# Reshaping a minibinder against a bacterial MazG domain

A single cysteine, the only one in the target's sequence, sits in a helix under the binder, with a threonine, leucines and a histidine around it. The target is the bacterial NTP pyrophosphohydrolase MazG putative catalytic core domain-containing protein, and the binder is a 63-residue minibinder. Every structure and binding outcome here comes from computation, not measurement.

Target sequence: MNIKQLQKQIHEQNVKAGWWDNPREKGTLLCLIHSEISEAMEGERKDLMDDHLPHRKMAEVELADAVIRILDYAHAFGYDIESAITEKLEYNKHRSDHQRENRAKSGGKQF

Starting binder: NEGIRKEAMIALKAVYRDKEIWKELFEELKEKGELSLKDIEEMEKEMNQTLDMMEKYLKKKIQ

Structure prediction before any mutation:
């Protein structure tokens, strides 16, 4: 299952569960996404297991909850996370490669 | 919309809990002394600015 399929599946499941029966506000949803990251940090700092999935670290589950919220948000508002990730990774690759080449050539010039 | 206000109230409670979570982290970092106090205080300032912005935003949605 790719990210595009997962964002659709997550959103359809949340709609079935009633989470989208009423209008939801973007800024509020972003705050709730941020709160999952805060919970993940607490779980890592305290080395906690998850209360509901006790075979997993709390931080792992809270990070998964953050991803679930991000993909639900993205599908609800027409964002394509998979395509955005692909484009950003390609951009980052070219930027990093350029910086490495410049440093190597600068060091060689000293001779 | 009452649904939006209700969800904003839930999110505001979460922001107050987040403030306590991050406060505990910064207190621990200061006690350990493994990072410079200046760096810790800068990180704390930036986190508090973000949480304060979220709090103010959500209070407007609740009004």
């Amino acid at each position: 299952m790719n990210i595009k399929q997962l964002q659709k599946q997550i959103h359809e499941q949340n709609v079935k569960a009633g989470w989208w029966d009423n209008p939801r506000e973007k800024g509020t949803l972003l705050c709730l996404i941020h709160s999952e990251i805060s919970e993940a940090m607490e779980g890592e700092r305290k080395d906690l297991m998850d209360d509901h999935l006790p075979h997993r670290k709390m931080a792992e589950v809270e990070l998964a909850d953050a991803v679930i919220r991000i993909l639900d948000y993205a599908h609800a508002f027409g964002y394509d996370i998979e395509s955005a990730i692909t484009e950003k990774l390609e951009y980052n690759k070219h930027r990093s490669d350029h910086q490495r080449e410049n440093r190597a050539k600068s060091g060689g010039k000293q001779f | 919309n009452e649904g939006i206000r209700k969800e904003a109230m839930i999110a505001l409670k979460a922001v107050y809990r987040d403030k306590e979570i991050w406060k505990e982290l910064f207190e621990e970092l200061k006690e350990k002394g493994e990072l410079s106090l200046k760096d810790i205080e800068e990180m704390e300032k930036e986190m508090n600015q973000t949480l304060d912005m979220m709090e103010k935003y959500l209070k407007k949605k609740i009004q």

The binder's first helix runs along the site from target P23 to K46, while its second covers target E25 to H34, including the cysteine, C31. Each round makes a few swaps in the running best, initially the starting binder, and is compared with it. Swapped residues always belong to the binder.

## Round 1: N1->S/E7->W/E24->L

Binder N1 grazes target P23, E7 forms a salt bridge with target R24 and lies against T28 and L32, and E24 pairs with target R45 and K46, close to the like-charged E42. The variant is predicted to bind much more weakly and is dropped. No reliable pose emerges, but removing acids that face positive charges at both ends of the site is a plausible cause.

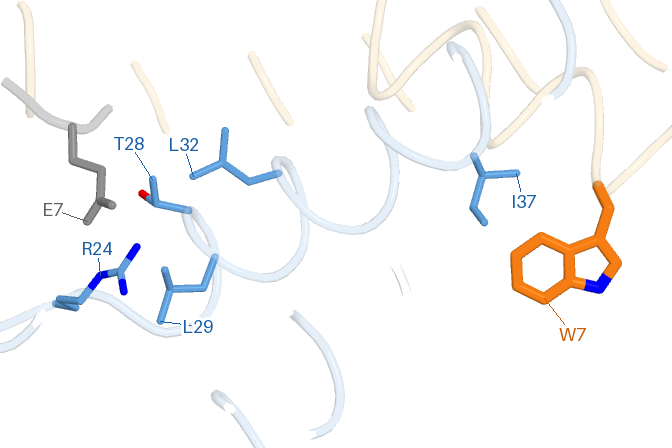
E7->W overlaid on the earlier pose near target R24, T28 and L32, with the old side chain gray, the new one orange and target residues blue. Dashes in these pictures mark polar contacts in a single prediction; the text goes by what most predictions agree on, which may be fewer bonds.

## Round 2: A11->L/R17->E/E24->D

Binder A11 rests on target L32, R17 pairs with target E39, and E24 with R45 and K46. The modelled interface deteriorates sharply, so the starting binder stays. With no trustworthy placement, we can only infer that leucine may crowd L32, or that a glutamate at 17 is repelled by E39.

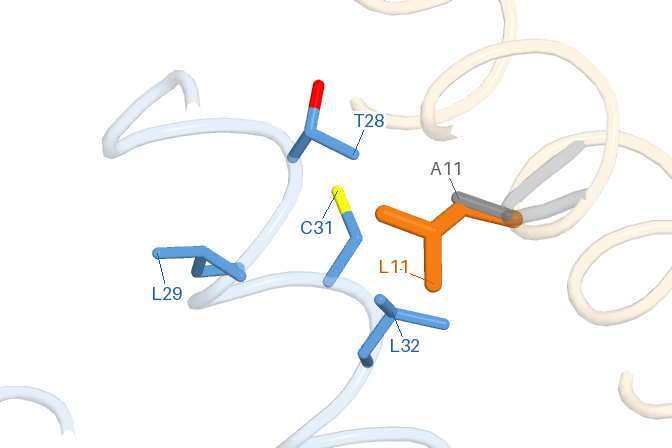
A11->L superimposed on the earlier pose beside target T28, C31 and L32.

## Round 3: L25->V/Y57->H

Binder L25 lies against target M41 and R45, while Y57 hydrogen-bonds to target E25 and touches both it and G27. This pair is predicted to bind more tightly and becomes the running best. V25 keeps both neighbours, and H57 keeps the hydrogen bond and the G27 contact. Elsewhere, binder R17 settles against target E39, and E24 loses its bridge to K46. Smaller side chains may seat the helices more comfortably, though neither swap can be credited alone.

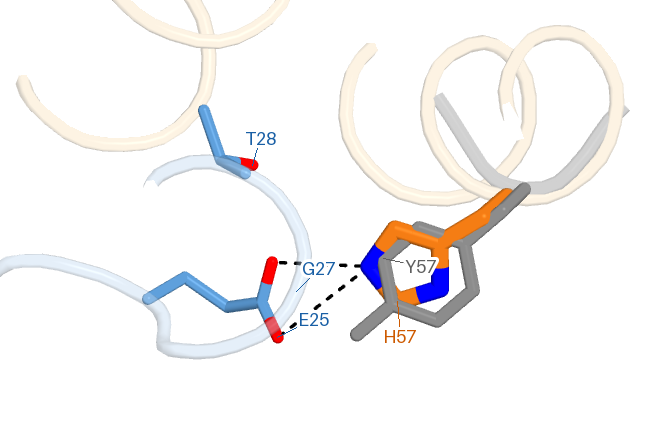
Y57->H beside target E25, G27 and T28.

## Round 4: M54->Q/H57->Y

Binder M54 covers target C31 and H34, and H57 meets target E25 and G27. Predicted binding is weaker, and the swaps are discarded. Y57 regains its packing against E25, but Q54 reaches only C31, and binder D18 loses its hydrogen bond to target S35. Thinner coverage of the middle of the site could contribute, as could the returning tyrosine.

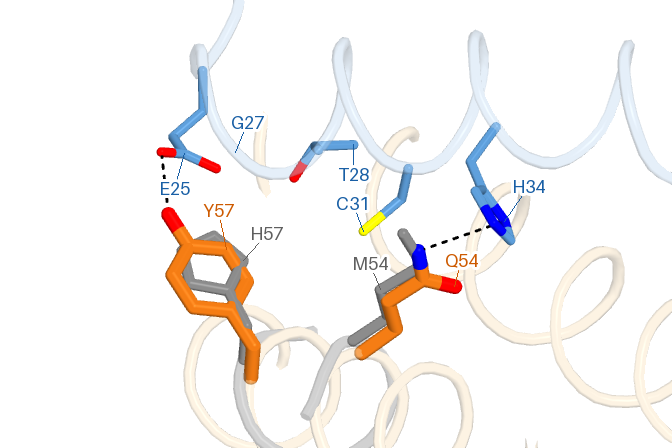
M54->Q and H57->Y near target E25, G27, C31 and H34.

## Round 5: G3->A/V25->T/M54->Q

Binder G3 has no lasting contact, V25 touches target M41 and R45, and M54 covers target C31 and H34. The modelled interface improves, and all three swaps are carried forward. A3 now meets target N22, binder N1 settles on P23, and T25 keeps valine's neighbours. Q54 again gives up H34, while the D18 hydrogen bond and the R17 packing disappear. The gain may come from alanine, which favors a helix more than glycine does, or from threonine, with glutamine merely tolerated.

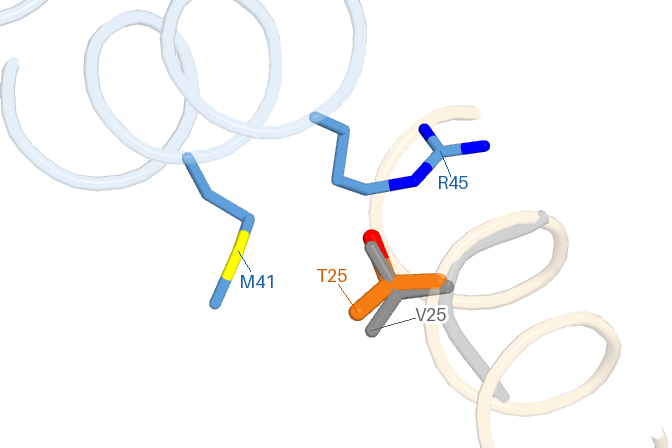
V25->T next to target M41 and R45.

## Round 6: M47->R/Q54->R/K61->E

Binder M47 brushes target H34, Q54 touches target C31, and K61 lies against target E25. Binding is expected to be much weaker, and the running best stands. R54 reaches both C31 and H34, but R47 finds no stable partner, and binder W22 loses its packing on target S38. E61 puts a negative charge beside E25, a likely source of repulsion.

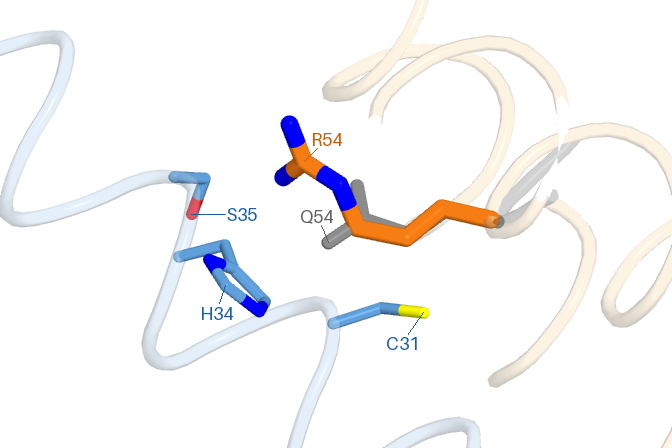
Q54->R near target C31, H34 and S35.

## Round 7: E7->D/T25->F/H57->Y

Binder E7 spans target R24, T28 and L32, T25 touches M41 and R45, and H57 meets E25 and G27. Here the modelled interface deteriorates badly, and nothing is kept. The complex has no dependable pose. A shorter acid at 7 or a bulky ring at 25 could each spoil the fit of the first helix.

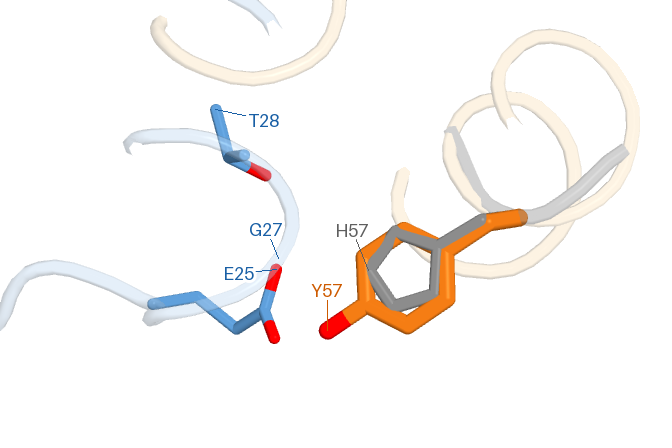
H57->Y overlaid on the earlier pose near target E25, G27 and T28.

## Round 8: E7->D/R17->M/E24->K

Binder E7, R17 and E24 form salt bridges with target R24, E39 and R45, respectively. The variant is set aside, as it is predicted to bind far more weakly. D7 keeps its bridge but no longer lies against T28 and L32, while M17 and K24 only skim their former partners. Binder N1 and I4 also leave target P23. The lost charge pairs probably matter, and aspartate seems too short to do everything glutamate does.

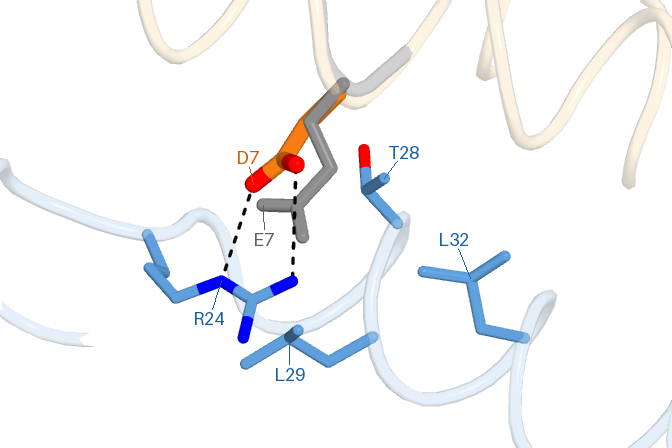
E7->D beside target R24, T28 and L32.

## Round 9: I4->H/E7->M/T25->W

Binder I4 rests on target P23 and E25, E7 pairs with R24, and T25 sits against M41 and R45. Predicted binding falls steeply, leaving the running best unchanged. No convincing pose is found. Methionine cannot form the salt bridge, and tryptophan may be too large where leucine, valine and threonine all fit.

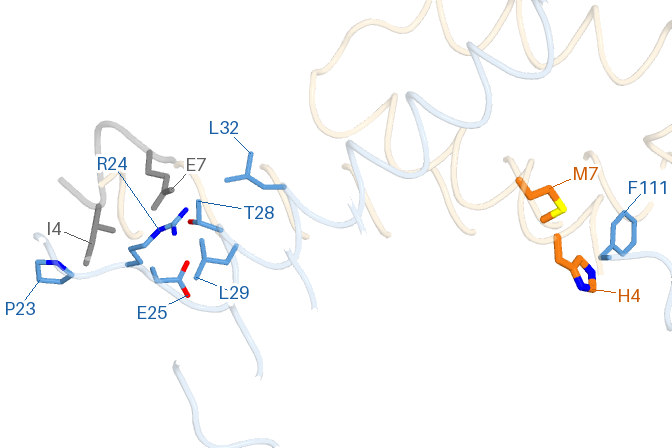
I4->H and E7->M superimposed on the earlier pose near target P23, R24, E25, T28 and L32.

## Round 10: R17->Q/L35->V/L58->E

Binder R17 pairs with target E39, L35 lies in a loop without steady target contact, and L58 covers target T28 and C31. The modelled interface deteriorates greatly, and the swaps are dropped. The binder's position is uncertain, but glutamine forfeits a charge pair, and burying a glutamate against C31 would probably be costly.

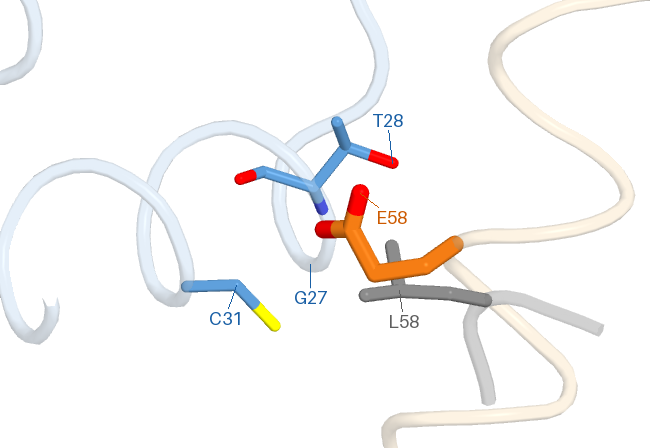
L58->E overlaid on the earlier pose beside target G27, T28 and C31.

## Round 11: E28->V/L58->V

Binder E28 forms a salt bridge with target R45, and L58 sits on target T28 and C31. This variant is predicted to bind much more weakly and goes no further. It lacks a credible pose. Valine offers neither glutamate's charge nor leucine's reach, and it is less at home in a helix than either.

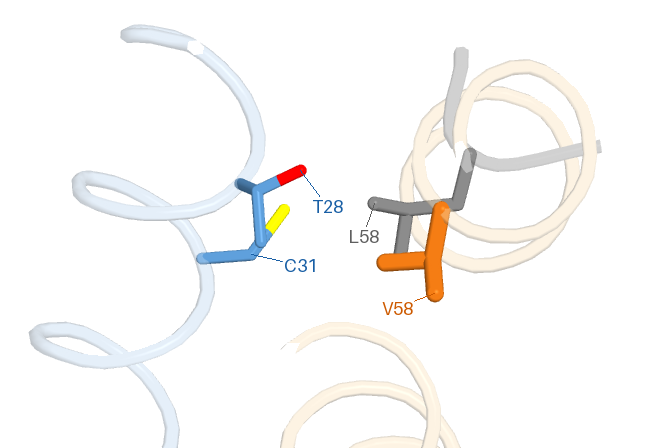
L58->V near target T28 and C31.

## Round 12: I4->D/A8->Y

Binder I4 lies against target P23 and E25, while A8 hardly reaches target T28. The modelled interface deteriorates markedly, so neither swap is kept. Y8 does contact T28, but D4 only grazes P23, and binder N1, A3 and E7 lose their packing on target P23, N22 and L32, respectively. The ring may wedge this end of the helix away, or aspartate may be a poor replacement for a nonpolar contact.

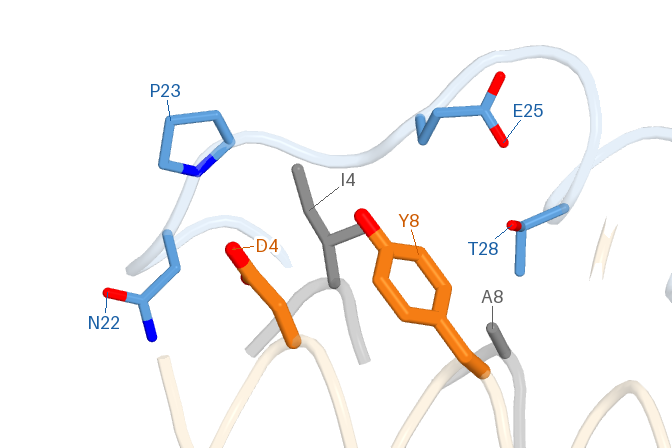
I4->D and A8->Y near target N22, P23, E25 and T28.

## Round 13: L51->A/K61->F

Binder L51 lightly touches target H34, and K61 rests on target E25. Weaker binding is predicted, and the running best holds. A51 loses touch with the target, while F61 stays against E25. Binder D18 gains a hydrogen bond to H34 and H57 packs against E25, but I4 loses its contact with E25 and W22 its packing on S38. These mixed shifts give no clear explanation.

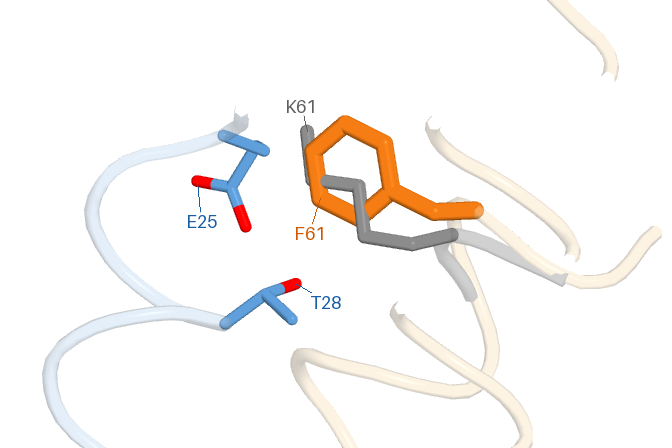
K61->F beside target E25 and T28.

## Round 14: W22->M/K61->L

Binder W22 hydrogen-bonds to target S38 and lies against both it and M41, while K61 touches target E25. The pair is predicted to bind more weakly and is discarded. M22 keeps only M41, having no counterpart to tryptophan's ring NH. L61 still touches E25 but brings no complementary charge. Either loss could account for the decline.

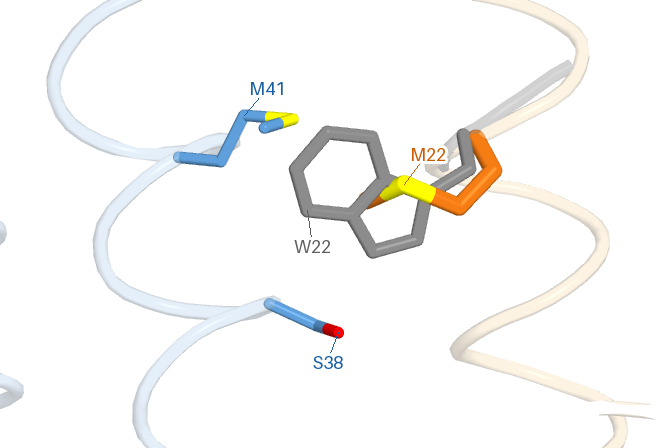
W22->M next to target S38 and M41.

## Round 15: A8->H/W22->F

Binder A8 brushes target T28, and W22 engages target S38 and M41. The modelled interface deteriorates severely, and the running best remains. No well-defined pose results. Phenylalanine is aromatic but cannot donate the hydrogen bond to S38, and histidine, like tyrosine earlier, may be too bulky at 8.

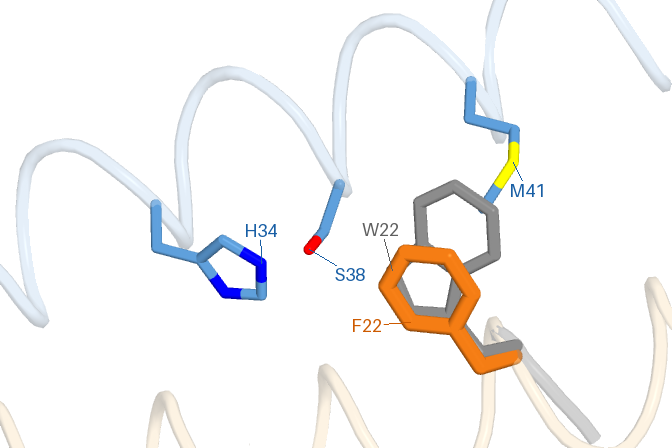
W22->F superimposed on the earlier pose near target H34, S38 and M41.

## Round 16: E7->H/L35->A

Binder E7 pairs with target R24 and lies across T28 and L32, whereas loop residue L35 has no steady target contact. The prediction is for far weaker binding, so both swaps are dropped. H7 touches R24 without a salt bridge and leaves T28 and L32. That makes position 7 the likelier cause, although A35 could affect the binder's own fold.

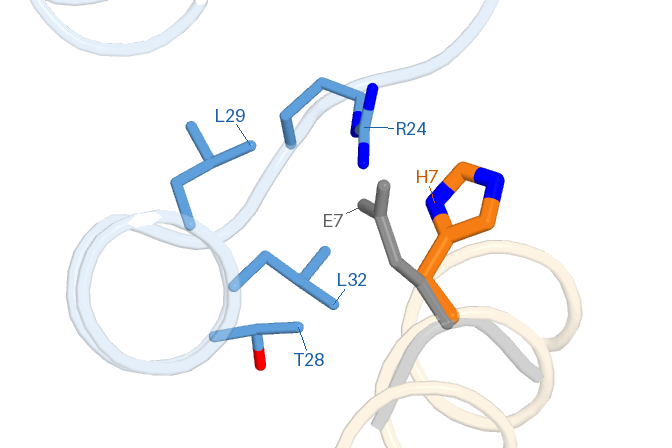
E7->H beside target R24, T28 and L32.

## Round 17: I21->M/Q54->L

Binder I21 sits against target S38 and E42, and Q54 touches target C31. The modelled interface deteriorates, and the variant is not kept. M21 retains both neighbours, L54 adds H34, and binder D18 recovers its hydrogen bond to target S35. However, binder N1 leaves target P23 and T25 leaves M41. The contacts do not reveal why the balance is unfavorable.

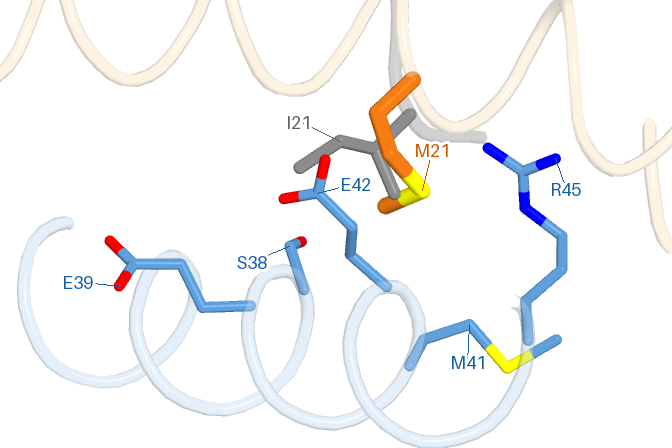
I21->M near target S38, M41 and E42.

## Round 18: M47->E/Q54->M

Binder M47 just brushes target H34, and Q54 touches target C31. Together the swaps are predicted to bind more tightly, giving a new running best. E47 hydrogen-bonds to H34, M54 covers both C31 and H34, binder L51 closes onto H34, and D18 again bonds to target S35. Surrounding the histidine with polar and nonpolar partners probably helps, though the two swaps' shares cannot be separated.

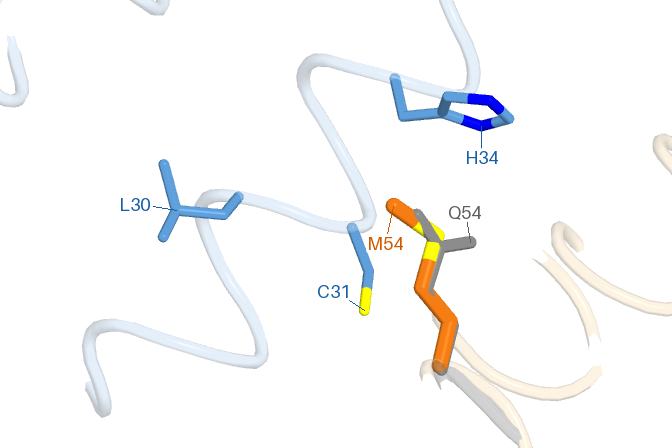
Q54->M beside target L30, C31 and H34.

## The resulting design

The round 18 design is the best overall. It differs from the start by G3->A/L25->T/M47->E/Y57->H and is predicted to bind much more tightly, with a confidently modelled interface.

Final binder: NEAIRKEAMIALKAVYRDKEIWKETFEELKEKGELSLKDIEEMEKEENQTLDMMEKHLKKKIQ

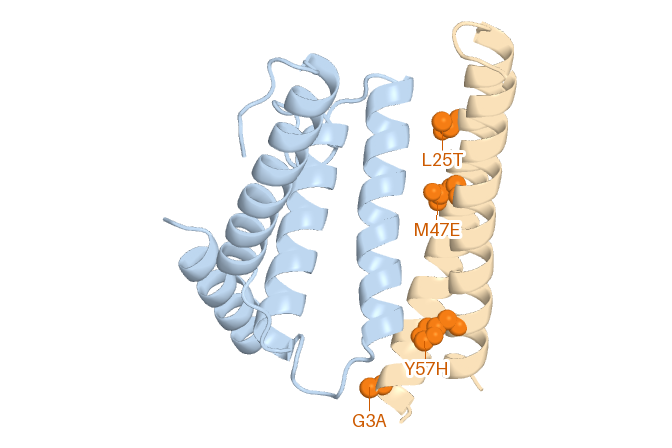
The whole final complex, with the target pale blue, the binder pale orange and side chains that differ from the start as orange spheres.

## What the target wants from a binder

The predictions favor complementary charges along the first helix: glutamate at binder 7, long enough to pair with target R24 while covering T28 and L32, arginine at 17 facing E39 and E42, and glutamates at 24 and 28 facing R45. Between them, D18 and W22 supply hydrogen bonds to target S35 and S38. Nonpolar I4, A11 and I21 complete this face, with alanine at 3 and a compact residue such as threonine at 25.

On the second helix, the predictions favor methionine at 54 and leucine at 58 over target C31, glutamate at 47 and leucine at 51 around H34, and histidine at 57 and lysine at 61 beside E25.

They disfavor replacing E7 or W22, removing or reversing the paired charges, putting large rings at 8 or 25, and placing acids at 4, 58 or 61. Because every swap was tested alongside others, these preferences are inferences from combinations.